Scientist: The target is a TipAS antibiotic-recognition domain-containing protein from Mycolicibacterium: MLESSDANPGVPTVNASEAITLYLEHYPGRNDAEFLARYGADHTPAAEQLVRELLAEAMTVQPDWTRMSLNDAGDHVQSVMHERHPELSAEALASIGNYYTYLMR

The starting antibody Fv, numbered sequentially along its heavy (HC) and light (LC) chains, is: VH: QVQLVQSGAEVKKPGASVKVSCKASGYNFEFYFIHWVRQAPGQGLEWMGEIEALFVIINYNEKFKSRVTMTRDTSTSTVYMELSSLRSEDTAVYYCAREDGDIPFDLWGQGTTVTVSS VL: DIQMTQSPSSLSASVGDRVTITCRASQGIDDDLAWYQQKPGKAPKLLIYSADKLATGVPSRFSGSGSGTDFTFTISSLQPEDIATYYCQQYYKLPWTFGQGTKLEIK

In silico complex, binder last:
Amino acid sequence: MLESSDANPGVPTVNASEAITLYLEHYPGRNDAEFLARYGADHTPAAEQLVRELLAEAMTVQPDWTRMSLNDAGDHVQSVMHERHPELSAEALASIGNYYTYLMR
Amino acid sequence: QVQLVQSGAEVKKPGASVKVSCKASGYNFEFYFIHWVRQAPGQGLEWMGEIEALFVIINYNEKFKSRVTMTRDTSTSTVYMELSSLRSEDTAVYYCAREDGDIPFDLWGQGTTVTVSS
Amino acid sequence: DIQMTQSPSSLSASVGDRVTITCRASQGIDDDLAWYQQKPGKAPKLLIYSADKLATGVPSRFSGSGSGTDFTFTISSLQPEDIATYYCQQYYKLPWTFGQGTKLEIK
Repeated sequence: MLESSDANPGVPTVNASEAITLYLEHYPGRNDAEFLARYGADHTPAAEQLVRELLAEAMTVQPDWTRMSLNDAGDHVQSVMHERHPELSAEALASIGNYYTYLMR
Repeated sequence: QVQLVQSGAEVKKPGASVKVSCKASGYNFEFYFIHWVRQAPGQGLEWMGEIEALFVIINYNEKFKSRVTMTRDTSTSTVYMELSSLRSEDTAVYYCAREDGDIPFDLWGQGTTVTVSS
Repeated sequence: DIQMTQSPSSLSASVGDRVTITCRASQGIDDDLAWYQQKPGKAPKLLIYSADKLATGVPSRFSGSGSGTDFTFTISSLQPEDIATYYCQQYYKLPWTFGQGTKLEIK
């Protein structure tokens, strides 16, 4: 199990906040070249896996749509993900929330 | 090459169903909404709905919601649109199209002609 | 639903003419407006997105302008290959909707 933000000596790590922020800069599917440039062939698969796992977790969050607007739901997802992953930066959480509202439109 | 390739033309009777496929190649299929747009002979374009393949986010035009089902198969990079209880006014060319983030419909399938006649 | 109204429904022009087509939204759509070209028997082709941005590979004689509710599509100098039907489309709010189309012919 790789640490997303902390290094064990001798094991490369991917910063989760950086990876998810970069991945979501232009909505997924257009950032492959930037991701490869940042992480190289050796680390890109692990970085993509980490991003996909975080996005999948965010999409499991169930807002109360009877009480929440789309923007409220995006804020709610950010709060839940912050609670579960306190290491995620505010920028990463905002990126997740924005992507969530793009998908749930 | 980046493309969407649709299944072939269909002739159906009223009351039947049709299922049209749209196979994506040359890009990361999972990350994009694929939309379905139809065009009756000599008419304009009508949006039917959308599916996002990774998380299976689906939105239907209310006009079709009771008769349309959109699905996907990630192993074949294919989306499907099934329209049931066909009527003669469903005679149209059915297109799939990719939404590329903030750029709408930058890529279209070749179209599938569905003819509904008695 | 947001209704999109194009004008004119059809028009005839000579090679070299400046051609203008308008599109009006029934409510504000910011700049979430696209223009498509469709030739007979073919799928539509994206020309303009975000009201004024040229899609990749589209000749510079095509342009768009507008925001809010009123939008304009222009061909600066009509070429023979521009014979087509042109559609505007809003992508501000679901359901996405198209104008009824403008059929462009050469006289």

Colleague: All structures and outcomes here are computed predictions about the binding interface, not measurements.

Scientist: HC F31 rests against target Y23, P28 and R52, HC Y32 hydrogen-bonds to target G29's backbone, and LC L94 touches target R105. Rate HC F31H and Y32N with LC L94W as positive, negative or null for affinity.

Colleague: Null, as predicted. HC H31 hydrogen-bonds to target Y23 and G29, while LC W94 keeps the R105 contact. HC N32 disengages and HC E99 loses its hydrogen bond to target Y102, perhaps cancelling the gains.

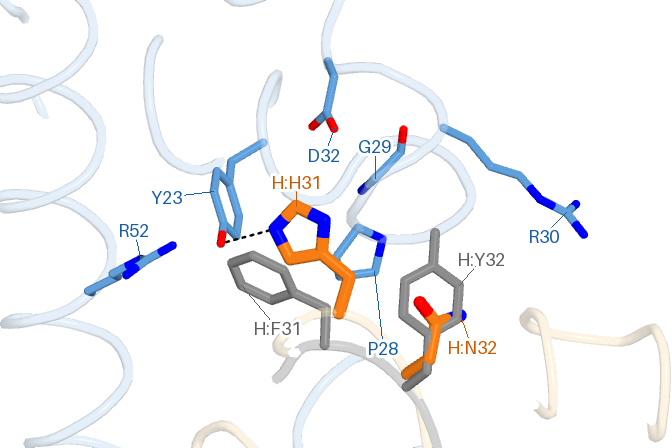
HC F31H and Y32N near target Y23, P28 and G29, with old side chains gray, new ones orange and target residues blue. Here and below, any dashes link polar atoms that lie close in one sampled model; a bond that most other predictions lack is treated as absent in the text.

Scientist: HC F33 contacts target Y102, L103 and R105; HC E99 bonds with Y102 and R105; HC D100 pairs with target R30. True or false: HC F33H, E99N and D100S would cost binding.

Colleague: True, predicted binding falls sharply, and no reliable pose emerges. Removing two salt bridges and a hydrophobic ring together may be too much.

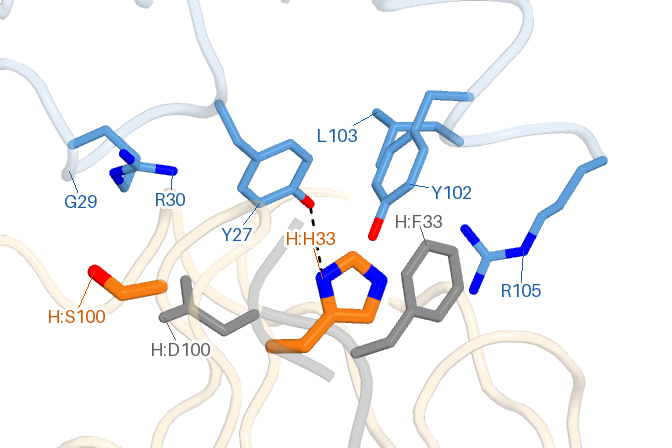
HC F33H and D100S with target R30, Y102, L103 and R105.

Scientist: HC N28 grazes target D32. What happens to binding with HC N28K plus D100W, which replaces a charge partner of target R30?

Colleague: It is expected to stay put. HC K28 forms salt bridges with target D32 and E48, possibly offsetting the lost bridge to R30, which HC W100 still touches.

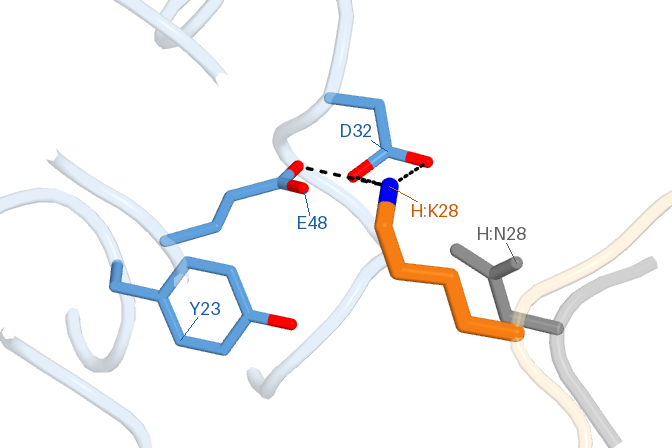
HC N28K with target Y23, D32 and E48.

Scientist: HC L54 only brushes target R52. Does HC L54F, with N28Y and D100N at those same two positions, improve binding?

Colleague: No, predicted binding is neither better nor worse. HC Y28 stays peripheral, while HC F54 and N100 lie against target R52 and R30 respectively. Lost salt bridges from HC E30 and D100 may balance the added packing.

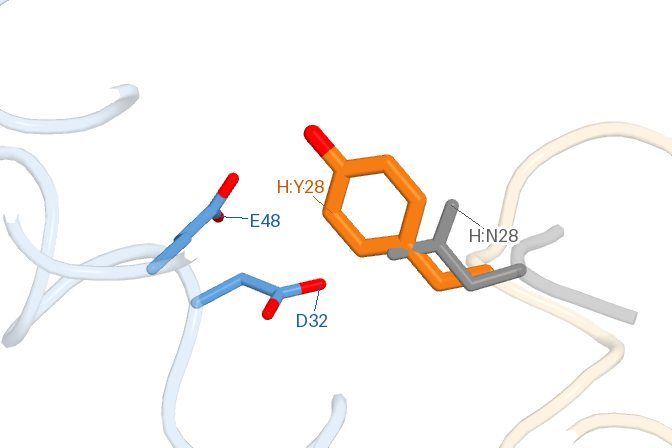
HC N28Y with target D32 and E48.

Scientist: HC F55 covers target L55, A56, M59 and L103, while HC G101 skims target Y27 and Y102. Tell me whether HC F55V with G101I gains or loses affinity.

Colleague: It loses much of its predicted affinity. HC I101 meets both tyrosines, but HC V55 reaches only target A56 and M59. That hydrophobic helical patch may need a ring, or the binder's loop may need glycine's flexibility.

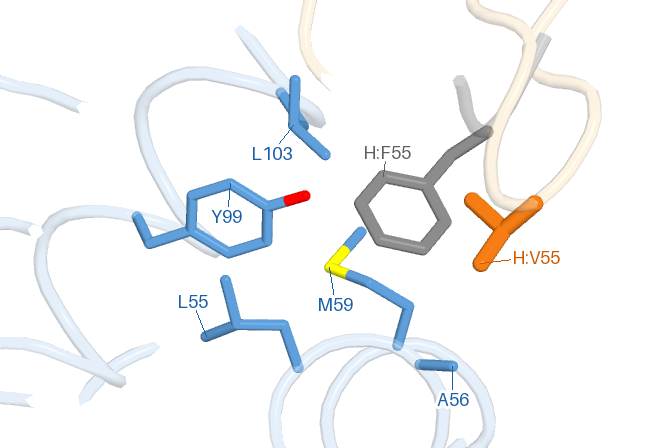
HC F55V with target L55, A56, M59 and L103.

Scientist: Returning to HC F31, against target Y23, P28 and R52, and LC L94, against target R105, describe how HC F31I with LC L94I binds compared with the parent.

Colleague: About the same in the predictions, so the starting design remains the parent. HC I31 touches target P28 and G29, and LC I94 loses steady contact, suggesting neither original side chain is essential.

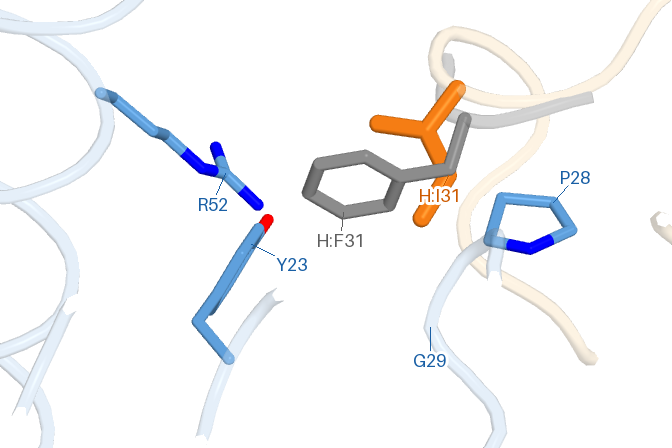
HC F31I with target Y23, P28, G29 and R52.

Scientist: HC E50 and D100 form salt bridges with target R105 and R30 respectively. Rate HC E50S with D100T for affinity.

Colleague: Null, by prediction. Both bridges disappear, though HC T100 still touches target R30. HC E99 and D102 also pair with those arginines, which probably cushions the loss.

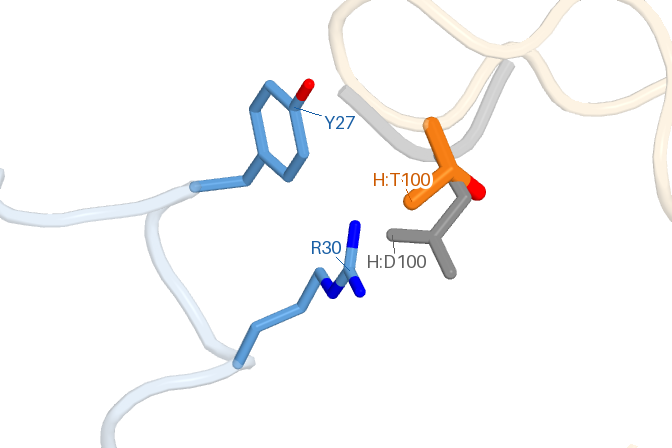
HC D100T with target Y27 and R30.

Scientist: HC F33 and I57 share target L103, and HC D102 pairs with target R30. True or false: HC F33G, I57T and D102W would cost binding.

Colleague: True, the predicted loss is large, and the binder cannot be placed confidently. Stripping hydrophobic cover from target L103 is a plausible cause, but no mutation is isolated.

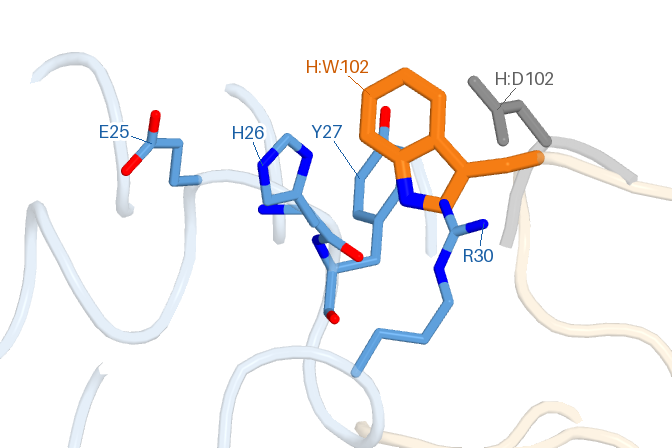
HC D102W, overlaid on the parent's pose, with target H26, Y27 and R30.

Scientist: HC F31 and F55 sit against target R52 and the hydrophobic patch respectively, while LC W96 hardly reaches target R105. What happens with HC F31Y, HC F55Y and LC W96Y?

Colleague: Predicted binding goes up, making this the parent. HC Y31 hydrogen-bonds to target E48, LC Y96 hydrogen-bonds to target R105, and HC Y55 retains target M59 and L103. Adding hydroxyls while keeping rings apparently outweighs losses that include HC E30's bridge to target R52.

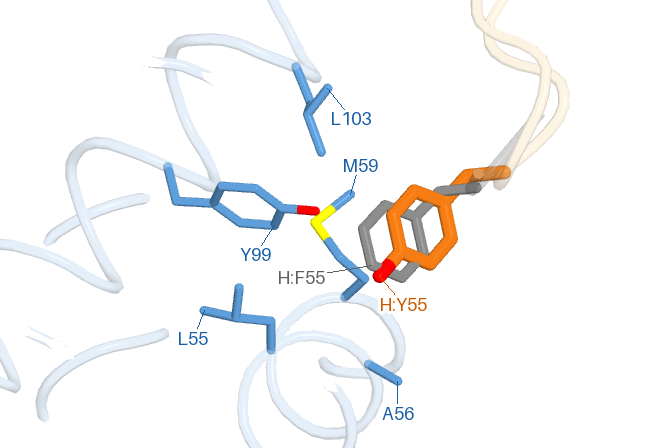
HC F55Y with target M59, Y99 and L103.

Scientist: Now HC Y32 touches target P28, HC D100 grazes target Y27 and P28, and HC F33 keeps its original partners. Do HC Y32D, F33T and D100E improve binding?

Colleague: No, they bring a large predicted regression, without a dependable pose. Losing the aromatic rings may be responsible.

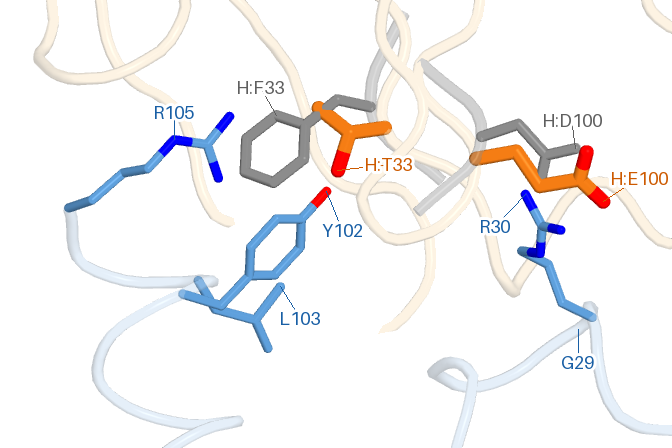
HC D100E and F33T with target R30, Y102, L103 and R105.

Scientist: HC N59 brushes target R105, and HC D102 now skims target H26 and Y27. Tell me whether affinity rises or falls with HC N59S and D102Y, plus F33W against target Y102, L103 and R105.

Colleague: Predicted affinity falls steeply. HC W33 keeps those partners, HC S59 has no stable contact, and HC Y102 only grazes target P28 and G29. The contacts don't explain so large a drop.

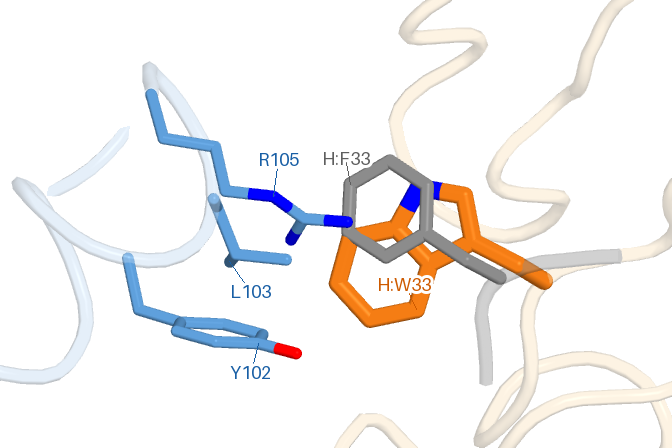
HC F33W with target Y102, L103 and R105.

Scientist: HC E52 lies against target L103, and HC L54 scarcely meets target R52. Describe how HC E52L with L54E compares with the parent.

Colleague: It is predicted to bind more tightly and becomes the parent. HC L52 contacts target L103, HC E54 forms a salt bridge with target R52, and HC E99 gains a hydrogen bond to target Y102. Leucine beside leucine and acid beside arginine look better matched, though their separate contributions are unknown.

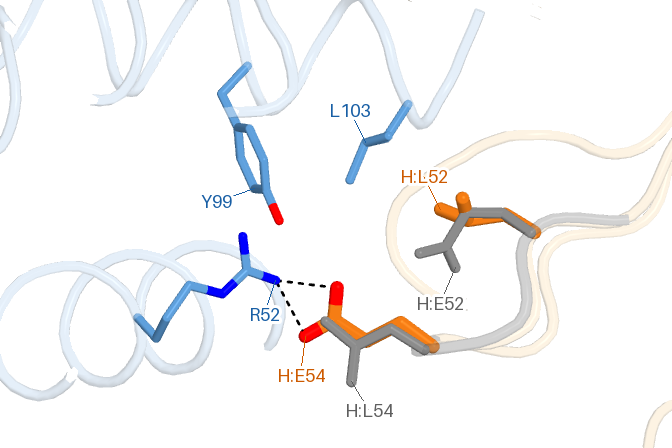
HC L54E and E52L with target R52, Y99 and L103.

Scientist: LC D31, D32 and Y91 make no lasting target contact. Rate LC D31E, D32A and Y91P for affinity.

Colleague: Positive, the predictions say, and all three carry forward. None engages the target, but HC I103 now rests against target R30. The effect may be indirect, through repositioning of the third HC binding loop.

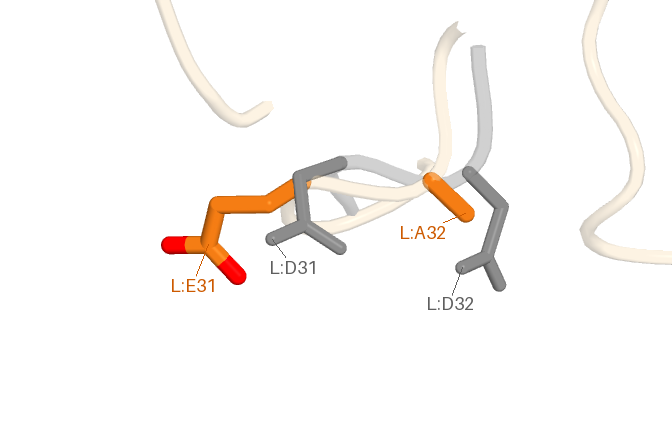
LC D31E and D32A, with no target residue close enough to draw.

Scientist: HC E99 bonds with target Y102 and R105, and LC L94 touches that arginine too. True or false: HC E99K with LC L94G would cost binding.

Colleague: True, modelled binding is far weaker. The pose shifts, HC K99 hydrogen-bonds to target R105's backbone, LC G94 disengages, and HC F33 leaves target Y102 and R105. Reversing the charge beside an arginine probably contributes.

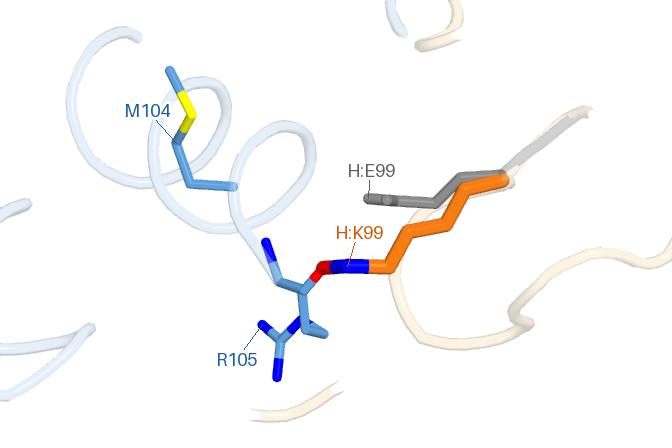
HC E99K with target M104 and R105, the parent overlaid on the new pose.

Scientist: HC Y31 touches target R52, HC Y32 target P28, and HC F33 target Y102, L103 and R105. What happens with HC Y31I, Y32S and F33V?

Colleague: Predicted binding goes far down. HC I31 keeps target R52, but HC S32 and V33 lose steady contact, probably because they are too short.

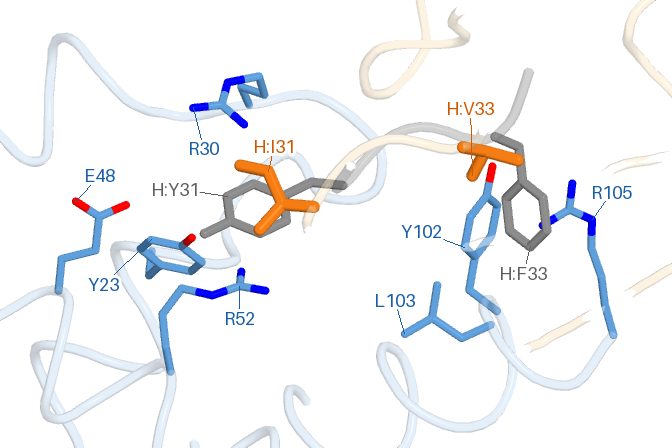
HC Y31I and F33V with target R52, Y102, L103 and R105.

Scientist: Which design is best overall?

Colleague: The one carrying HC F31Y, E52L, L54E and F55Y with LC D31E, D32A, Y91P and W96Y. It has a confidently modelled interface and far better predicted binding than the start: VH: QVQLVQSGAEVKKPGASVKVSCKASGYNFEYYFIHWVRQAPGQGLEWMGEILAEYVIINYNEKFKSRVTMTRDTSTSTVYMELSSLRSEDTAVYYCAREDGDIPFDLWGQGTTVTVSS VL: DIQMTQSPSSLSASVGDRVTITCRASQGIDEALAWYQQKPGKAPKLLIYSADKLATGVPSRFSGSGSGTDFTFTISSLQPEDIATYYCQQPYKLPYTFGQGTKLEIK

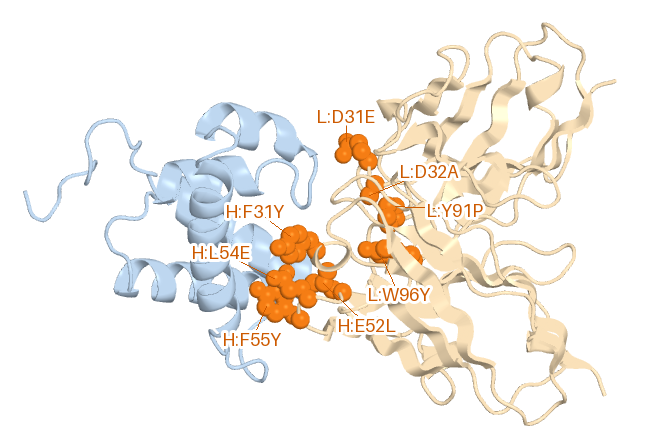
The final complex, with the target pale blue, the binder pale orange and side chains that differ from the start as orange spheres.

Scientist: What does this target want from a binder?

Colleague: The predictions favor hydrophobic cover around target L103, from phenylalanine at HC 33, an aromatic ring at HC 55, and aliphatic side chains at HC 52 and 57. They also favor partners for the target's arginines: HC E99 and LC Y96 for R105, HC E54 for R52, and HC D102 and I103 for R30. HC 28, 31, 50 and 100 appear more tolerant.

They argue against a positive charge at HC 99, shrinking HC 55 while enlarging HC G101, and replacing HC F33. Every design that changes that phenylalanine fares far worse, although each carries other mutations too.